Engineer: An arginine sits beside a phenylalanine and a cysteine in a helical part of this site, a positive charge next to a nonpolar patch. The target is a HigA family addiction module antidote protein from Oceanospirillaceae, and the binder is a nanobody.

The target sequence is MKSSLHLRKPEHPGRFLDRCYLKAMNINQSDLARELGISRRRINEIVNGQRAITADTALKLSYFFGTHPMIWLEKQQLWELYCVTRHRLR

The starting design is EVQLVESGGGLVQPGRSLTLSCAASGFTVSDYRMGWYRQAPGKQRELVAAIEDGYTEYADSVKGRFTISRDNAKNSIYLQMNSLRPEDTALYYCARIISYRGGTNYVWGQGTQVTVSS

In silico complex, binder last:
């Protein structure tokens, strides 16, 4: 059973956002929060891997960065699957 | 540090095929929207094909003839160009594409020339 659900630890979608978009484009969290209409605290929690990217946030990110809207949600779902399988198989 | 290097251009006859390659360094291609653009003399640079994760898009003028693909192990993207026409003659560029605040940030390669002529 373990081999069929043996997942490599994925990157949290918030850390991906920080690494590939914020850091790469020198965009600070305050500016992103302002542009998305989301509190700085929520942005910080997302970026630090402590808060999920919801569908609403994913849509806002897709408009702001011109990404396909599903890339955020697919990464979030992979993270959640990893967390569930890790807890179940520990 | 961040760099894109295109190759595979050349002179080909109409109706023939050509494969362009783009090797990336300094970043991982699967993390970004990547694309092929082309610029014919006297014209604006235009998007030909783009790939983002499993999502692809194509300019209408190349649909059914061109295929973009990605090889994550080689950190590269490709453009398979079939049924080439003289109007496909252009300098072809590989790009990393990030849209931002109503604009677009690009990392460009140097370009590779494709000439379709008898």
């Amino acid at each position: 059973m373990k081999s069929s659900l043996h997942l490599r630890k994925p990157e949290h979608p918030g850390r991906f956002l920080d690494r590939c978009y914020l850091k790469a484009m020198n965009i600070n969290q305050s500016d992103l929060a302002r542009e998305l209409g989301i509190s700085r605290r929520r942005i910080n929690e997302i970026v630090n891997g402590q808060r999920a990217i919801t569908a609403d946030t994913a849509l806002k990110l897709s408009y702001f960065f011109g990404t396909h809207p599903m890339i955020w949600l697919e990464k979030q779902q992979l993270w959640e699957l990893y967390c569930v399988t890790r807890h179940r198989l520990r | 540090e961040v760099q894109l290097v295109e190759s595979g251009g050349g002179l080909v006859q109409p109706g023939r095929s050509l494969t362009l390659s783009c090797a990336a360094s300094g970043f991982t291609v699967s993390d970004y929207r990547m694309g092929w653009y082309r610029q014919a003399p006297g014209k604006q640079r235009e998007l030909v094909a783009a790939i983002e994760d499993g999502y692809t898009e194509y300019a209408d003028s190349v649909k059914g003839r061109f295929t973009i693909s990605r090889d994550n192990a080689k950190n590269s993207i490709y453009l398979q160009m079939n049924s080439l026409r003289p109007e496909d003659t252009a300098l072809y560029y590989c790009a990393r594409i990030i849209s931002y605040r109503g604009g677009t940030n690009y990392v460009w390669g140097q370009g590779t020339q494709v000439t379709v002529s008898s």

How do they meet?

Analyst: Every structure and binding effect here is computed, not measured. Numbering runs sequentially along each chain, without an antibody scheme. The binder's CDR1 loop lies against that arginine, Arg19, and its neighbors Phe16 and Cys20. CDR2 meets the target from Thr67 to Glu74, while CDR3 covers target Tyr21, Met25, Ile27 and Phe64 and reaches Glu35. Each variant is compared with the reference, meaning the best design so far.

Engineer: Is changing binder Tyr100 to Thr bad news for binding?

Analyst: Yes, the prediction is worse, so Tyr100 stays. In CDR3, its ring rests against target Ile27 and Phe64. The variant has no reliable pose, but a plausible reading is that threonine is too short to cover those hydrophobic side chains.

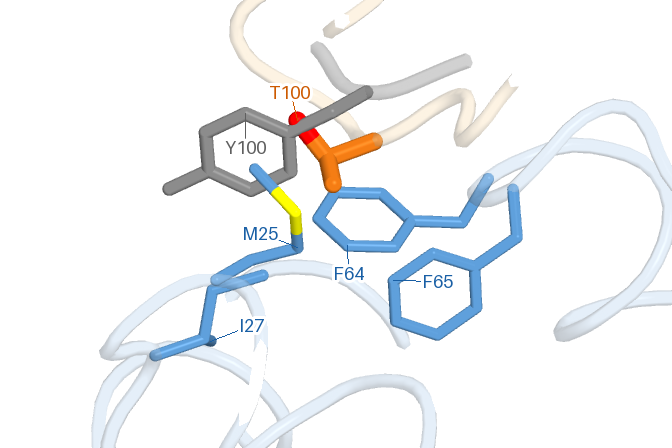
Binder Tyr100 (gray) to Thr (orange), laid onto the earlier design's pose, with target Met25, Ile27, Phe64 and Phe65 in blue. Each close-up shows one of several predicted models, with close polar atoms joined by dashes; the text follows the consensus of the predictions, so the two can differ.

Engineer: Rate binder Asn105 to Gln as a replacement.

Analyst: Most likely neutral for predicted binding, and the reference stands. This CDR3 asparagine lies against target Met25, whereas the longer glutamine only grazes it. That suggests the contact contributes little.

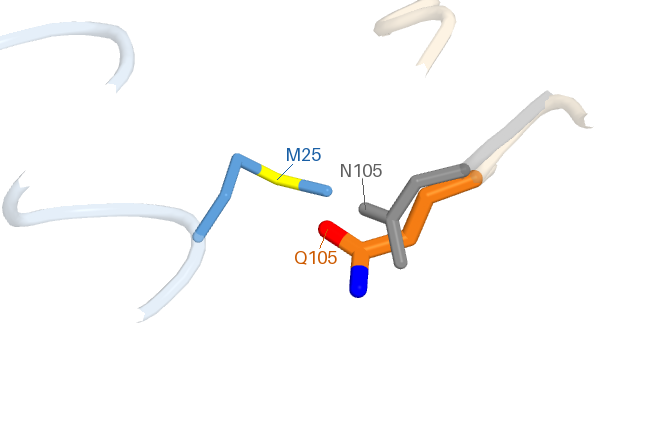
Binder Asn105 to Gln, beside target Met25.

Engineer: Does binder Ile98 to Thr undermine what the reference does well?

Analyst: Yes, it is expected to weaken binding and is dropped. Ile98 in CDR3 sits against target Tyr21 and Met25. Threonine's contacts are uncertain, but it is smaller and brings a hydroxyl, which probably suits that largely nonpolar surface less well.

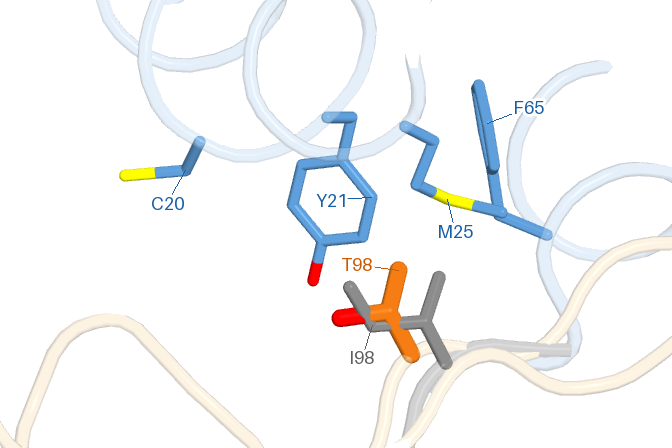
Binder Ile98 to Thr, with target Cys20, Tyr21, Met25 and Phe65.

Engineer: Would binder Ser99 to Trp be bad news?

Analyst: No, it is predicted to be neither good nor bad, so serine remains. This CDR3 residue makes a backbone-to-backbone hydrogen bond with target Phe65, while tryptophan leans on target Gly66 instead. One contact may compensate for the other.

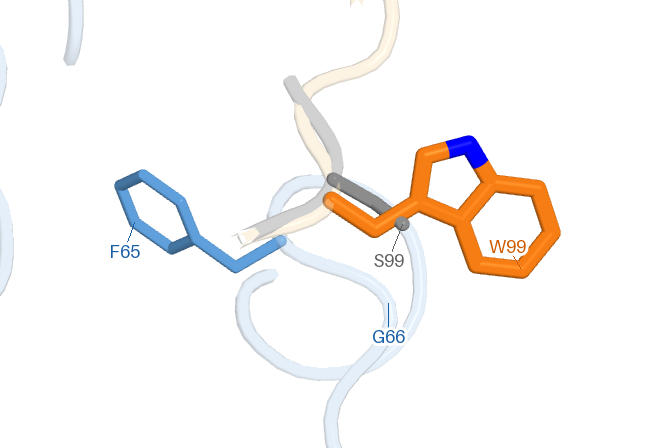
Binder Ser99 to Trp, near target Phe65 and Gly66.

Engineer: How do you rate binder Asp53 to Ser?

Analyst: Beneficial, by the prediction, and this variant becomes the reference. The CDR2 aspartate touches target Ile71 but holds its negative charge close to target Glu74. Serine only brushes either residue in this model, so the gain probably comes from removing the repulsion between two acids.

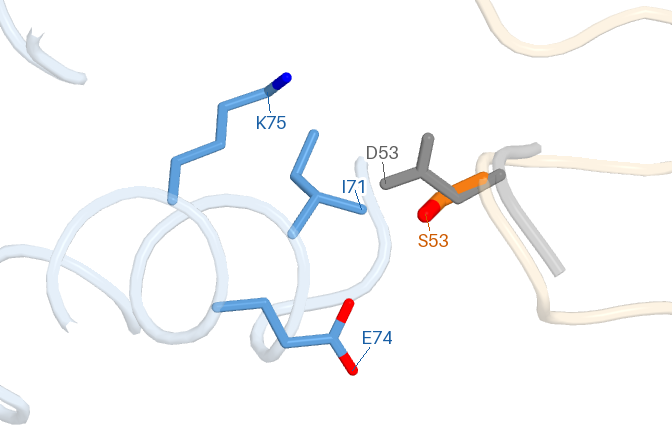
Binder Asp53 to Ser, with target Ile71, Glu74 and Lys75.

Engineer: Does binder Asp31 to Leu undermine this reference?

Analyst: Yes, predicted binding is far worse, and Asp31 is kept. This CDR1 residue forms a salt bridge with target Arg19 while resting on Phe16 and Cys20. The variant cannot be placed with confidence. Leucine might seem suited to the nonpolar neighbors, but it cannot pair with the arginine's charge, which likely matters more.

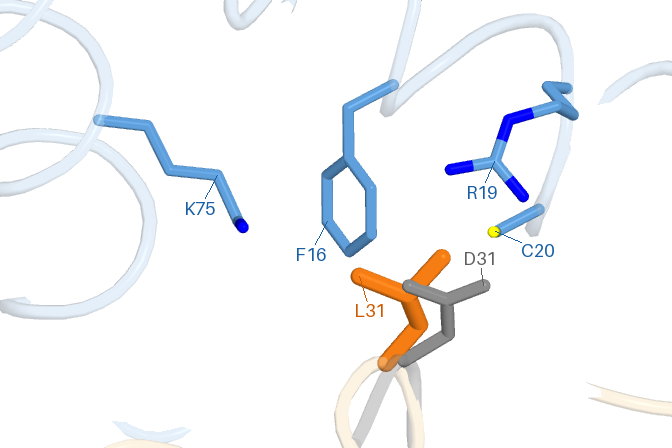
Binder Asp31 to Leu, laid onto the earlier design's pose, with target Phe16, Arg19, Cys20 and Lys75.

Engineer: Is binder Arg33 to Trp bad news for the interface?

Analyst: Yes, very bad news in the prediction, so the arginine stays. Arg33 in CDR1 only skims target Gly66, and no dependable pose emerges with tryptophan. So light a contact does not explain so large a loss, though there may be no room for a rigid double ring.

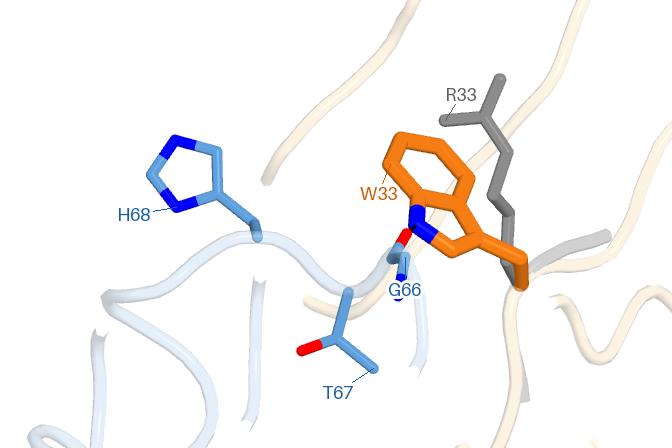
Binder Arg33 to Trp, near target Gly66, Thr67 and His68.

Engineer: Rate binder Tyr100 to Lys for its effect on binding.

Analyst: Most likely beneficial, as modelled, and Lys100 joins Ser53 in the reference. Tyrosine contacts target Met25, Ile27 and Phe64 in the outgoing reference. Lysine keeps these and adds Phe65, while binder Arg101 gains a backbone-to-backbone hydrogen bond with target Phe64. Lysine has a long, flexible hydrocarbon stem beneath its charge, which may supply the reach that threonine lacks and let the loop settle.

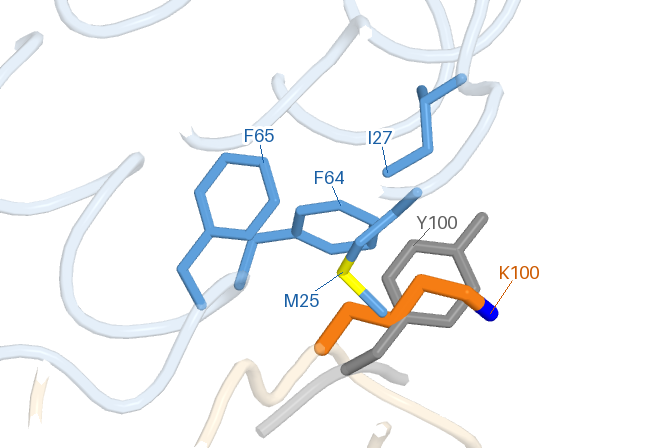
Binder Tyr100 to Lys, with target Met25, Ile27, Phe64 and Phe65.

Engineer: Does binder Tyr32 to Trp undermine what is already there?

Analyst: Yes, computed binding is weaker, and tyrosine is retained. Both rings in this CDR1 position lie on target Cys20. Tryptophan also reaches target Ala24, and binder Tyr55 gains packing against target Glu74, but binder Glu52 loses its hydrogen bond to the backbone of target His68. The added contact may not repay that loss in the neighboring loop.

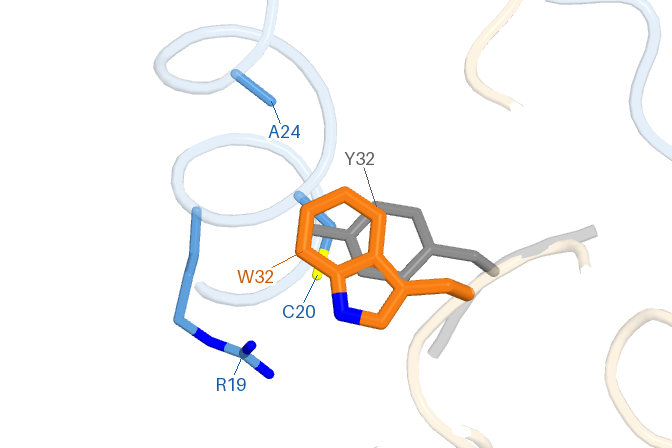
Binder Tyr32 to Trp, beside target Arg19, Cys20 and Ala24.

Engineer: Is it bad news to change binder Arg101 to Met?

Analyst: Yes, binding is expected to suffer, so Arg101 remains. From CDR3 it forms a salt bridge with target Glu35, along with packing and a backbone hydrogen bond at Phe64. Methionine preserves both Phe64 interactions and adds target Tyr63, but the bridge disappears and binder Lys100 comes away from target Ile27. The charge pair seems worth more than the extra nonpolar contact.

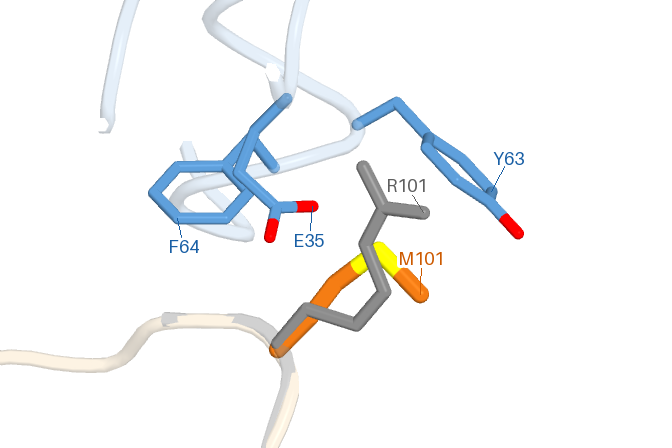
Binder Arg101 to Met, with target Glu35, Tyr63 and Phe64.

Engineer: What is your rating of binder Tyr55 to Gly?

Analyst: Very harmful, according to the prediction, and it is not carried forward. This CDR2 tyrosine lies across target His68 and Met70 and hydrogen bonds to Glu74. The variant has no trustworthy pose, but glycine has no side chain for either job and may also loosen the loop.

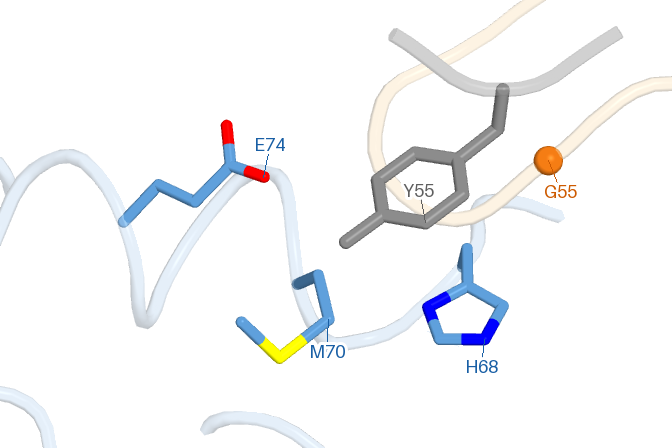
Binder Tyr55 to Gly, with target His68, Met70 and Glu74.

Engineer: Does binder Ser99 to Gly undermine the reference?

Analyst: No, it keeps pace in predicted binding, which leaves the reference unchanged. Serine now only grazes target Met25 and Phe65, whereas glycine makes a backbone hydrogen bond with Phe65. Binder Tyr32 gains a hydrogen bond to the backbone of target Cys20, and binder Glu52 and Tyr55 gain packing against target His68 and Glu74, respectively. However, binder Lys100 loses its packing with target Ile27 and Phe65, so the changes appear to cancel.

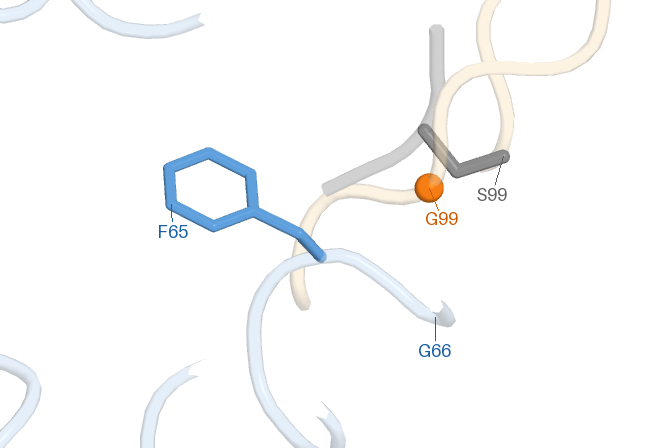
Binder Ser99 to Gly, near target Phe65 and Gly66.

Engineer: Would binder Asp31 to Met be bad news for binding?

Analyst: Yes, the predicted loss is large, and aspartate stays. Methionine yields no reliable pose to compare with aspartate's contacts at target Phe16, Arg19 and Cys20. It is more flexible than leucine yet also fares badly, which points to the missing negative charge more than to one awkward shape.

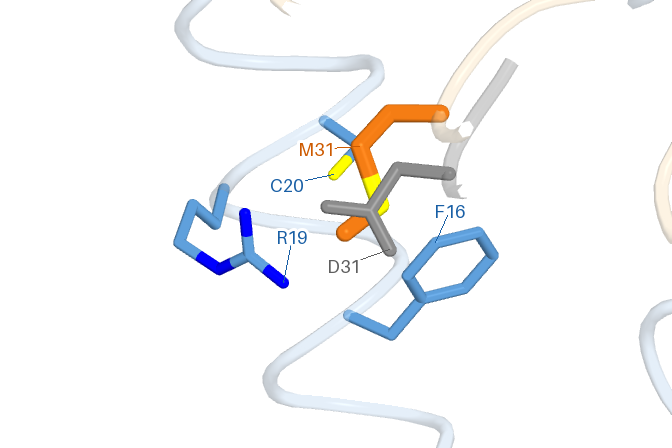
Binder Asp31 to Met, with target Phe16, Arg19 and Cys20.

Engineer: Rate binder Ser99 to Leu.

Analyst: Most likely very harmful, as computed, so Ser99 is kept. Leucine trades serine's faint contacts with target Met25 and Phe65 for packing against Gly66. Binder Lys100 loses target Phe65, while binder Tyr55 gains packing with target Glu74. These contacts do not explain the size of the drop. Tryptophan also meets Gly66 and is tolerated, although in a design that still has Asp53 and Tyr100.

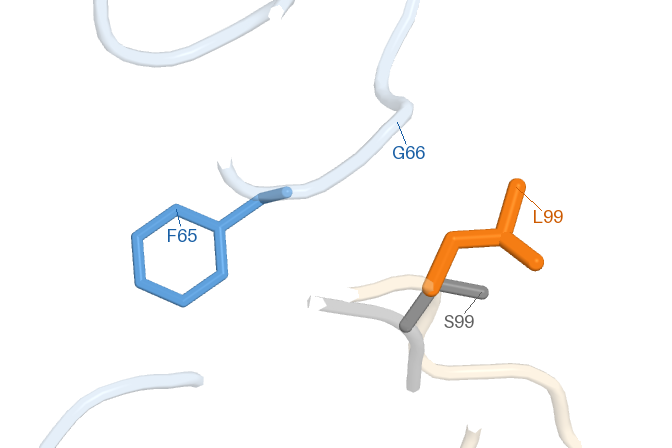
Binder Ser99 to Leu, beside target Phe65 and Gly66.

Engineer: Does binder Ser53 to Glu undermine the fit to the target?

Analyst: Yes, modelled binding falls sharply, and serine remains. In the current reference, Ser53 hydrogen bonds to target Glu74. Glutamate instead touches target Ile71 and forms a salt bridge with Lys75. Binder Tyr55 also gains contact with target Ile71, and binder Lys100 loses target Ile27. Both acids fare worse here than serine, suggesting that a negative charge near Glu74 costs more than a new bridge returns.

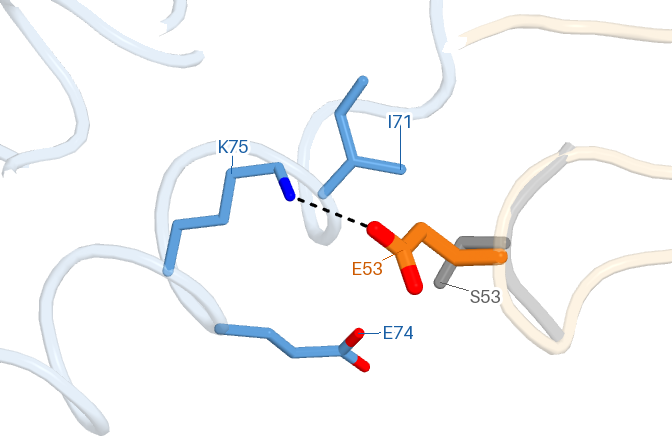
Binder Ser53 to Glu, with target Ile71, Glu74 and Lys75.

Engineer: Is binder Ile98 to Leu bad news?

Analyst: No, it is good news for predicted binding, and Leu98 enters the reference. Both isomers rest against target Tyr21 and Met25, so the contact partners alone do not explain the gain. Leucine branches farther from the backbone, which may fit that surface more comfortably.

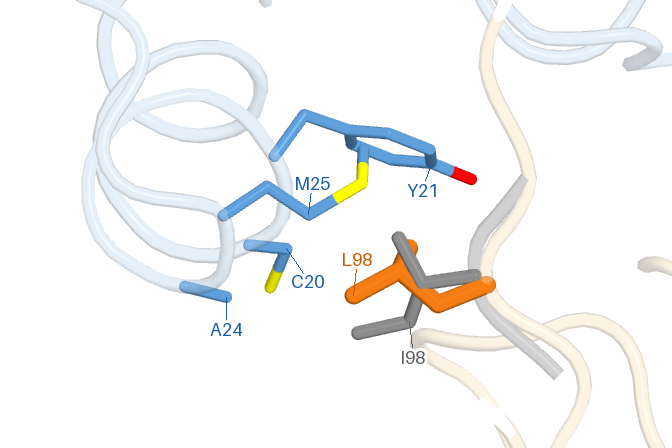
Binder Ile98 to Leu, with target Cys20, Tyr21, Ala24 and Met25.

Engineer: How does binder Leu98 to Trp rate?

Analyst: Very harmful in the prediction, so leucine stays. Tryptophan keeps target Met25, exchanges Tyr21 for Ala24 and hydrogen bonds to the backbone of Cys20. The binder also shifts its pose, and its Tyr32 loses contact with target Cys20. The ring is probably too bulky to fit without displacing the surrounding interface.

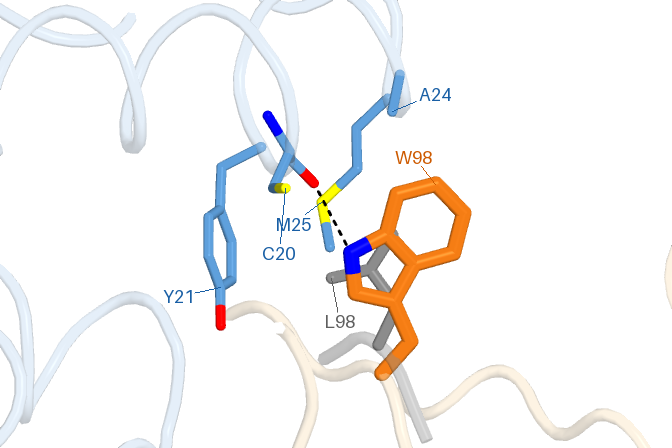
Binder Leu98 to Trp, with target Cys20, Tyr21, Ala24 and Met25.

Engineer: Which design comes out best overall?

Analyst: The one combining Asp53 to Ser, Ile98 to Leu and Tyr100 to Lys. It is predicted to bind far better than the starting design, and its interface is modelled with confidence.

Its sequence is EVQLVESGGGLVQPGRSLTLSCAASGFTVSDYRMGWYRQAPGKQRELVAAIESGYTEYADSVKGRFTISRDNAKNSIYLQMNSLRPEDTALYYCARILSKRGGTNYVWGQGTQVTVSS

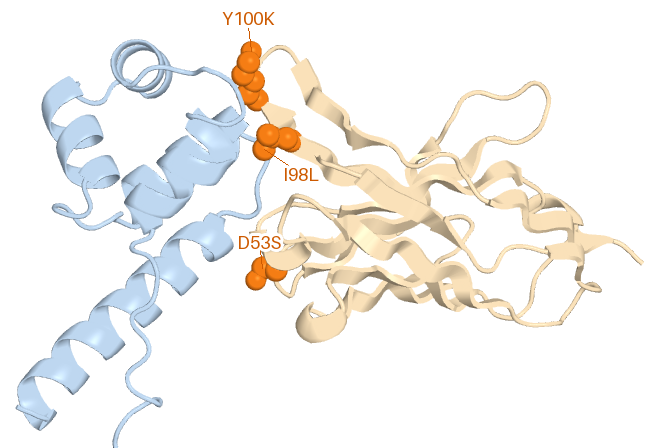
The whole final complex, with the target pale blue, the binder pale orange and the side chains that differ from the start as orange spheres.

Engineer: What does this target want from a binder?

Analyst: The predictions favor matched charges alongside well-fitted packing. They prefer aspartate at binder position 31, facing target Arg19, and arginine at 101, facing target Glu35. In CDR2, they favor tyrosine at 55 against target His68, Met70 and Glu74, and a small, neutral serine at 53 that can hydrogen bond to Glu74. Binder Glu52 bonds to the backbone of target His68, though no variant tests it directly.

In CDR3, they favor a medium-sized hydrophobic side chain at 98, with leucine the best tried against target Tyr21 and Met25, and lysine's long stem at 100 across target Met25, Phe64 and Phe65. In CDR1, tyrosine at 32 suits target Cys20.

On the binder, they argue against acids at 53, nonpolar replacements at 31 or 101, glycine at 55, threonine at 98 or 100, and tryptophan at 32, 33 or 98. Position 105 tolerates glutamine, but light contact does not make a position free to change, as the large predicted losses with Trp33 and Leu99 show.